Design review of a nanobody against a DUF4183 domain-containing protein

The target was a DUF4183 domain-containing protein from Flavobacteriaceae, possibly a single domain of it.

Target sequence: MDYADGDKDDTNELSDLSLDGSNVLTLSNPATGGNSVDLSGLLGTDSQDLSLSGDELSLTGDPTATPIDLSGYLDNTDNQDASEVDSDTPVDVDGDGNTEATVEDVIQDIAPIISKAARIFYPPSIAIDASSNGTGRTLNLYSQYVAQYGSPAVASAGAPAAIPTYGPTELYYYITYADPTVFDNMVIDANGVLTYDIIGQPADYNALINVVFVVK

Starting nanobody: DVQLVESGGGLVQPGGSLRLSCAASGRTISDDVMGWFRQAPGKAREFVVAILYDRVLNDAVSLEGRFTISRDNAKNTVYLQINSLRPEDTAVYYCASFSVDSPGFVDYEEDYEYWGQGTLVTVSS

Backbone model:
């Protein structure tokens, strides 16, 4: 006859050791059986003491005593590192087919992804007039970004009048693509000023450039 | 009022050198494109060279690198060093500028916002 009456204790409490003034070592939450050991019999005329060095409990003054290795009983819960804490539901954060086992593994995988996502953005649309050949044309990518963010065409109710912006030296500026049959000698300075030549005309006199900003 | 004032023109022998200056007032030019143009008698004004910050943006290929632009932001001044002068270099030389905030080609005179009155360089035959 199988009794499914679970005398289940869903709480697993940790036991602590304490030593009282009468030399009685007590477990605070013992399993079945005794919860204390009387150590008074170890007090002798040869001045033996218990000593804990590293994870070994030893008896001083007795060279024949074998130290007791307590390494299996130590609880480091107040000194845990993120690498020691398991992920409750491991996930494959970086898509490599392996789940991340620890909190540190998750942090190491997430941090670069979030950093890139938070720092990389497309600036506002910029029209490039390629209807004429010429050299050394300037275009202040930063100033156009600030102008559009400072005067949005539409905003939801209660939104501030302007979108926050970064300063000109708080950003890296990139052209990720420009048609080489149209553009030449492209340079961007540290303030977001692009200089370029127009060396050919696209069919519709507009040329695509792909611009990306990265927060430093 | 913004003013660009050229100086340093004069009469020189062929193969000689001159240094032109363009002093700006009423505006700090450290963030401007600074350009030099010239106009020979009876000719259209033509582009010579331009600079933004410490970078030469363009120079006229026909001048064969004989013209060097530089700037001194502490003096709010831009210079044109003209070397190996030829009689065909005889012209009125103009300094001009436009803001980096305005899109413009450095070799299009219509894209420049401010102009000096010019300084005459004469290369004797």
């Amino acid at each position: 006859m199988d009794y499914a009456d679970g005398d289940k204790d869903d709480t697993n409490e940790l036991s602590d050791l304490s030593l009282d003034g009468s030399n009685v070592l007590t477990l605070s939450n013992p399993a079945t059986g005794g919860n204390s050991v009387d150590l008074s019999g170890l007090l002798g005329t040869d001045s033996q003491d218990l000593s804990l060095s590293g994870d070994e409990l030893s008896l001083t003054g007795d060279p024949t005593a074998t130290p007791i290795d307590l390494s299996g009983y130590l609880d480091n819960t107040d000194n845990q590192d993120a690498s020691e804490v398991d992920s409750d539901t491991p996930v494959d954060v970086d898509g490599d087919g392996n789940t991340e086992a620890t909190v540190e593994d998750v942090i190491q995988d997430i941090a670069p992804i979030i950093s890139k996502a938070a720092r990389i953005f497309y600036p506002p649309s910029i029209a490039i007039d390629a209807s004429s050949n010429g050299t050394g044309r300037t275009l202040n990518l930063y100033s156009q970004y600030v102008a559009q963010y400072g005067s949005p065409a539409v905003a939801s109710a209660g939104a501030p009048a302007a979108i926050p912006t970064y300063g000109p030296t708080e950003l890296y500026y990139y052209i990720t693509y420009a048609d080489p049959t149209v553009f030449d000698n492209m340079v961007i300075d540290a303030n977001g000023v692009l200089t370029y030549d127009i060396i050919g005309q696209p069919a519709d006199y507009n040329a695509l450039i792909n611009v990306v900003f990265v927060v430093k | 009022d913004v003013q660009l004032v050229e100086s340093g023109g004069g009469l020189v022998q062929p193969g000689g050198s001159l240094r032109l200056s363009c002093a700006a007032s009423g505006r700090t030019i450290s963030d401007d494109v600074m350009g030099w143009f010239r106009q020979a008698p009876g000719k259209a004004r033509e582009f010579v060279v331009a600079i933004l910050y410490d970078r030469v943006l363009n120079d006229a290929v026909s001048l064969e690198g004989r013209f060097t632009i530089s700037r001194d932001n502490a003096k709010n001044t831009v210079y044109l060093q003209i070397n190996s002068l030829r009689p065909e270099d005889t012209a009125v030389y103009y300094c001009a500028s436009f803001s980096v905030d305005s899109p413009g080609f450095v070799d299009y005179e219509e894209d420049y916002e401010y102009w000096g009155q010019g300084t005459l360089v004469t290369v004797s035959s």

The site comprised a loop at S132 and N133, strand residues G134 to N140, helical S143 and Q144, and further strand residues V187 to D189, V193, T195 and I198. Numbering runs sequentially along each chain and follows no antibody scheme. All structures and outcomes were computed, not measured. Each round changed one binder residue in the incumbent, the best design up to that point.

Round 1 made L57F in CDR2. The starting design had no reliable pose, so L57 had no assignable contacts. The variant was predicted to gain a great deal of affinity and became the incumbent. F57 lay against target G136 and T195. Glycine leaves the strand backbone exposed, which probably suited a flat ring.

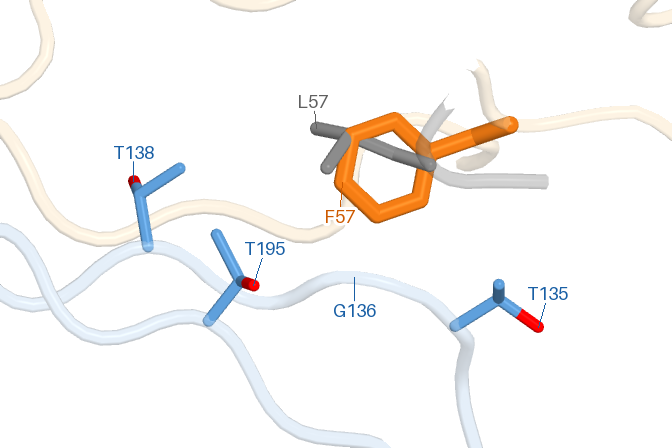
L57F near target T135, G136 and T195, with the old side chain gray, the new one orange and target residues blue. Dashes in these pictures mark polar contacts in a single prediction; the text goes by what most predictions agree on, which may be fewer bonds.

Round 2 made R55W in CDR2, where arginine had touched target V187 and T195 and hydrogen-bonded to the V187 backbone and to T195. Carrying R55W, the binder was improved in predicted binding, and the change was kept. W55 spread across V187, I188, D189 and T195, while binder Y53 gained a hydrogen bond to D189 and F57 reached T135. Broad coverage of this partly nonpolar patch apparently outweighed the lost hydrogen bonds.

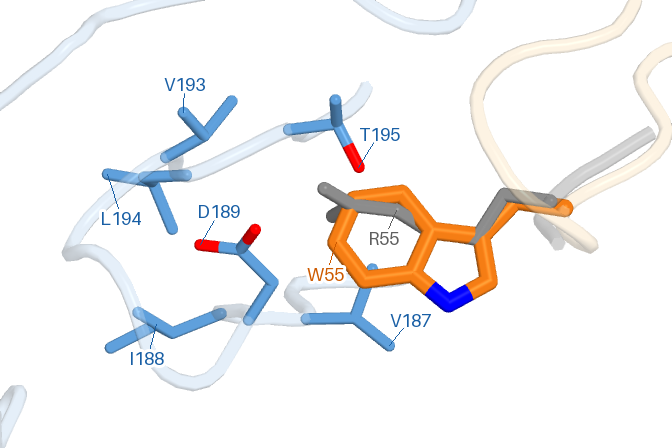
R55W with target V187, I188, D189, V193 and T195.

Round 3 made F98L in CDR3, whose ring had rested on target T138. The variant was predicted to bind less avidly than the incumbent. L98 held no lasting contact, and binder Y53 lost target V193, although the backbone of binder V100 gained a hydrogen bond to T138. Leucine may have been too small to replace the ring.

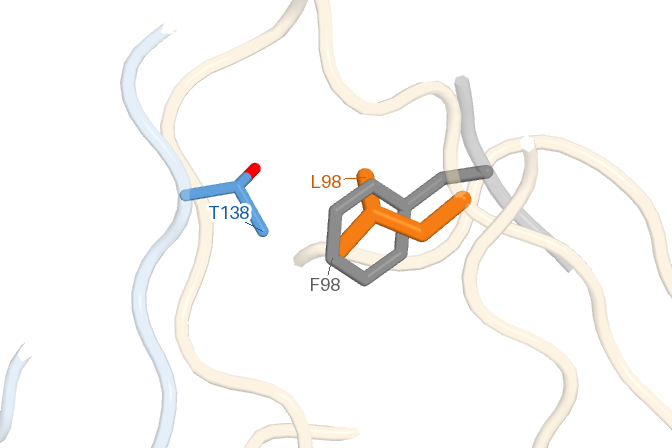
F98L beside target T138.

Round 4 tried F98S, again replacing the ring that met target T138. The variant was modelled to bind more weakly than the incumbent. Serine also failed to engage the target, and Y53 again lost V193, suggesting that F98 helped position other binder residues.

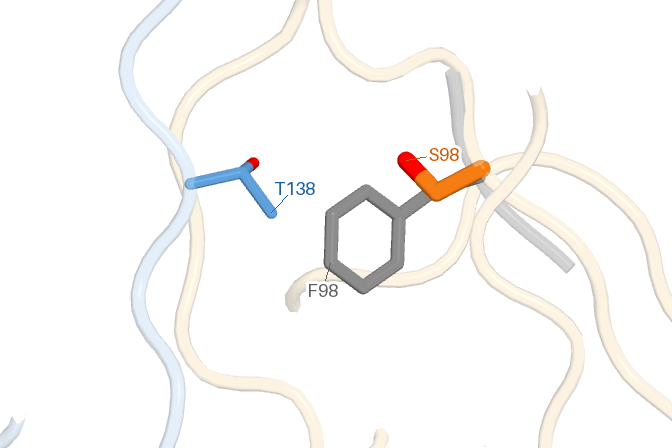
F98S beside target T138.

Round 5 made Y108A in CDR3, removing a tyrosine that hydrogen-bonded to the backbone of target N133. The change was predicted to leave a much poorer binder. Alanine made no stable contact, and binder F57 lost target T135, so the effect may have extended beyond the local bond.

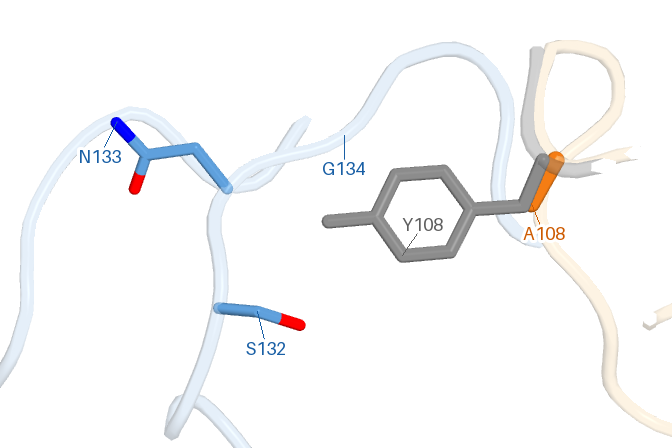
Y108A with target S132, N133 and G134.

Round 6 tried Y108W at the same link to the target N133 backbone. In the prediction, it looked like a worse binder than the incumbent. Tryptophan retained the hydrogen bond and added contact with S132, so the contacts did not explain the decline.

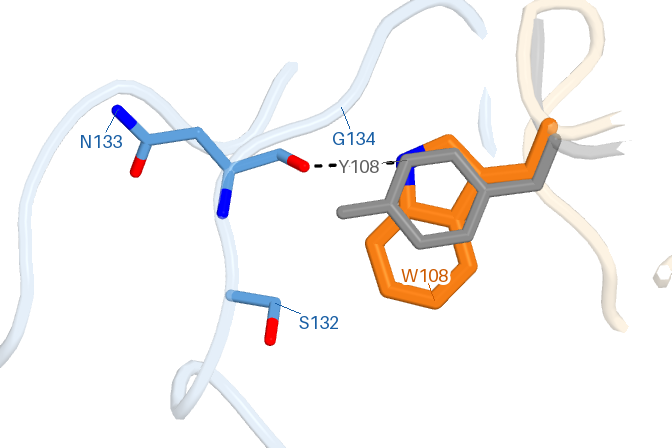
Y108W with target S132, N133 and G134.

Round 7 made F98R, exchanging the ring on target T138 for a long, charged side chain. The variant was predicted to lose much affinity. No reliable pose emerged, which left the cause uncertain, but leucine, serine and arginine all fitted a preference for phenylalanine here.

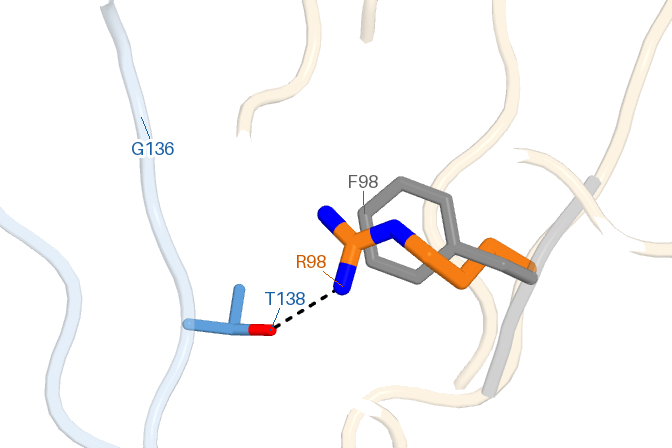
F98R with target G136 and T138.

Round 8 made P103E in CDR3, where proline had only grazed target T138. With this change, the binder was improved in modelled binding and became the incumbent. E103 lay against L139 and hydrogen-bonded to Q144. Binder V100 gained packing and a backbone hydrogen bond with T138, while binder S102 lost its backbone bond to that residue. Glutamate's reach to the helix probably helped, and removing proline may have let the loop resettle.

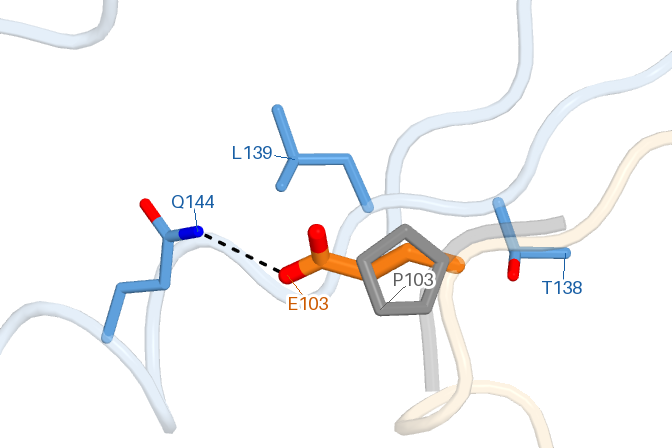
P103E with target T138, L139 and Q144.

Round 9 made F105Y in CDR3. The phenylalanine had nestled among target N133, G134, T135, R137 and I198. The variant was expected to bind less avidly than the incumbent. Y105 lost N133 but hydrogen-bonded to the S132 backbone, and binder E103 gained a backbone bond to R137. Accommodating the hydroxyl may have cost more in fit than these bonds returned.

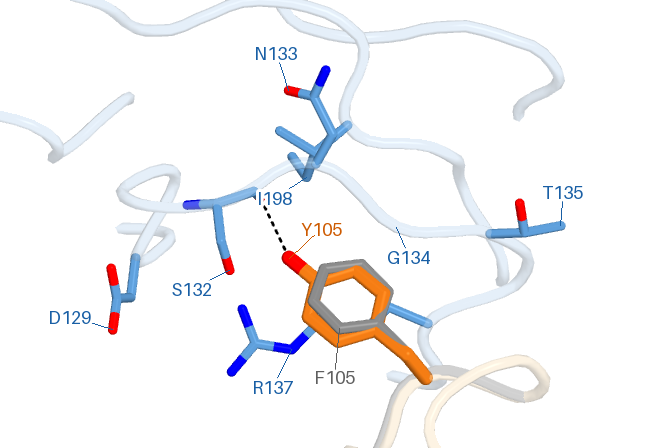
F105Y with target S132, N133, G134, T135, R137 and I198.

Round 10 made V106L in CDR3. Valine had touched target T135 and G136 and shared a backbone-to-backbone hydrogen bond with T135. The variant was computed to bind far more weakly than the incumbent, and it had no dependable pose. Valine's compact, beta-branched shape favors an extended backbone, so leucine may have disturbed the pairing with the target strand.

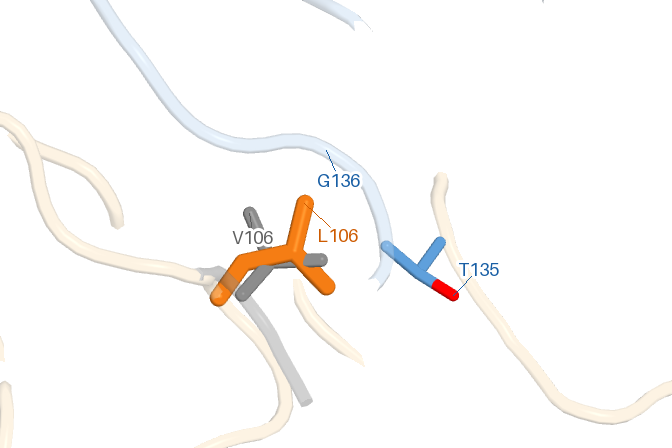
V106L with target T135 and G136.

Round 11 made D107N in CDR3, where aspartate had touched target T135 and hydrogen-bonded to both its backbone and side chain. Predicted binding was essentially unchanged, and the incumbent stayed. N107 kept the packing and the bond to the backbone, suggesting that the charge and the bond to the side chain were dispensable.

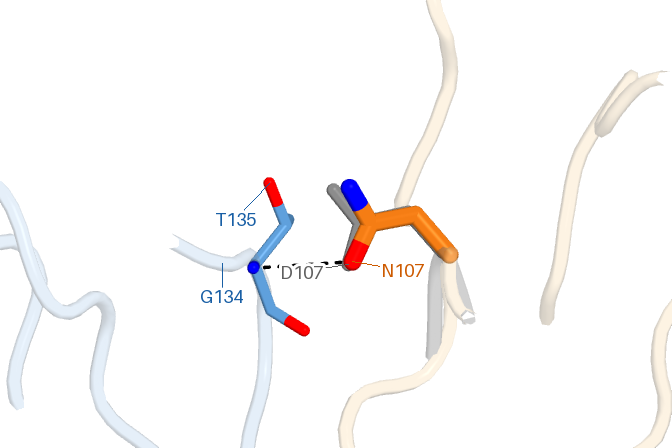
D107N with target G134 and T135.

Round 12 made F57L, restoring leucine where the ring now covered target T135, G136 and T195. In the model, this looked like a far worse binder than the incumbent. L57 reached only T195, supporting the inference that the ring's coverage of the strand around G136 mattered.

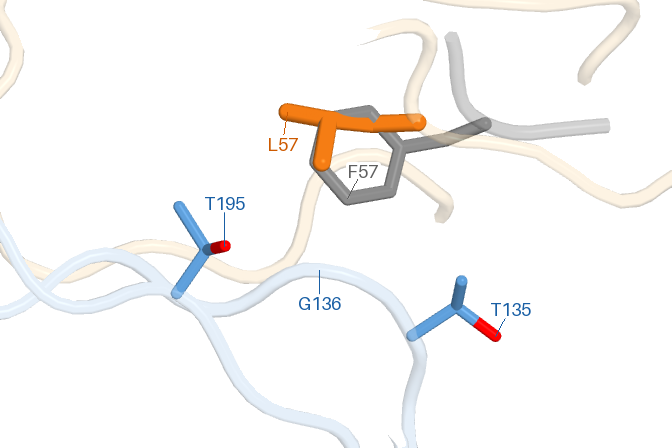
F57L with target T135, G136 and T195.

Round 13 made Y108N, replacing the tyrosine bonded to the target N133 backbone. The variant was predicted to keep roughly the affinity of the incumbent, which remained in place. Asparagine made no persistent contact, so that bond appeared unnecessary in this design. The contrast with alanine was unresolved, since alanine had been tested before P103E.

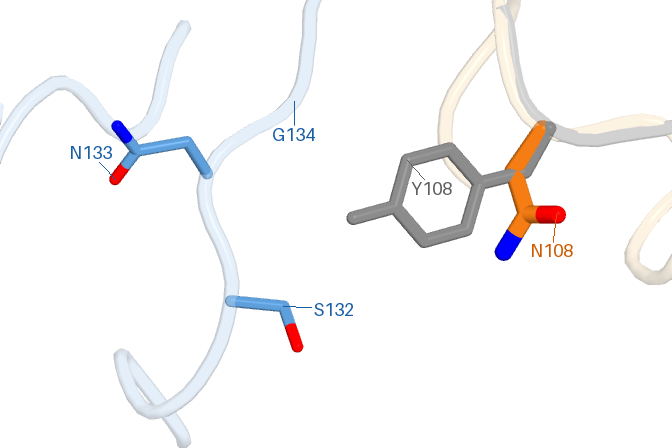
Y108N with target S132, N133 and G134.

Round 14 revisited Y108W, now alongside E103, again replacing the tyrosine bonded to target N133. Predicted binding was about unchanged, and tyrosine was retained. W108 made the same S132 contact and N133 backbone bond as in round 6. P103E may have made this position more forgiving, though the contacts did not show how.

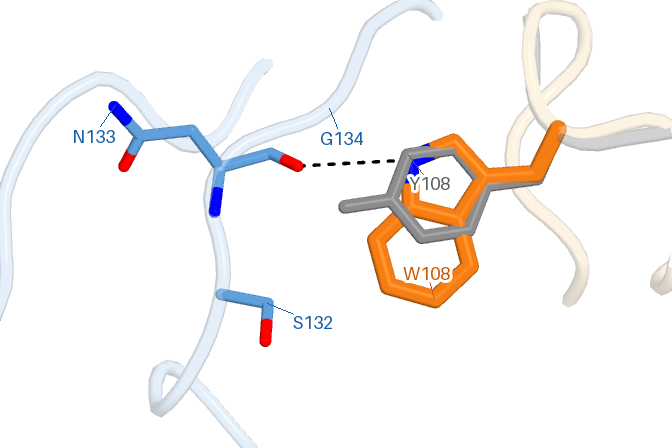
Y108W in the E103 design, with target S132, N133 and G134.

The best design overall carried R55W, L57F and P103E. It had a confidently modelled interface and was predicted to bind far better than the start.

Final sequence: DVQLVESGGGLVQPGGSLRLSCAASGRTISDDVMGWFRQAPGKAREFVVAILYDWVFNDAVSLEGRFTISRDNAKNTVYLQINSLRPEDTAVYYCASFSVDSEGFVDYEEDYEYWGQGTLVTVSS

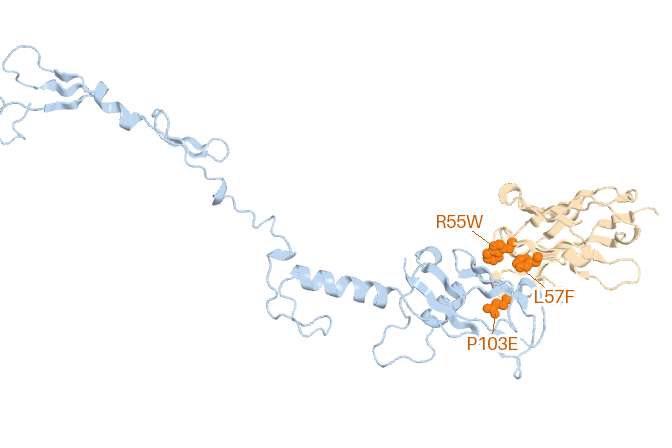
The whole final complex, with the target pale blue, the binder pale orange and side chains that differ from the start as orange spheres.

The predictions favored aromatic faces in CDR2: F57 over target T135, G136 and T195, and W55 over V187 to D189 and T195, with Y53 against D189 and V193. In CDR3 they favored backbone pairing with the target strand, through V100 and G104 to T138 and V106 to T135. Around that pairing they preferred phenylalanine at 105, compact valine at 106 and glutamate at 103 reaching Q144. Binder D101 bonded to N140 and S143 but was never varied. Position 107 accepted aspartate or asparagine, and with E103 present, 108 accepted tyrosine, tryptophan or asparagine. Phenylalanine was preferred at 98 when tested, though it was not among the final direct contacts. The predictions argued against leucine at 57 or 106, tyrosine at 105, alanine at 108, and leucine, serine or especially arginine at 98.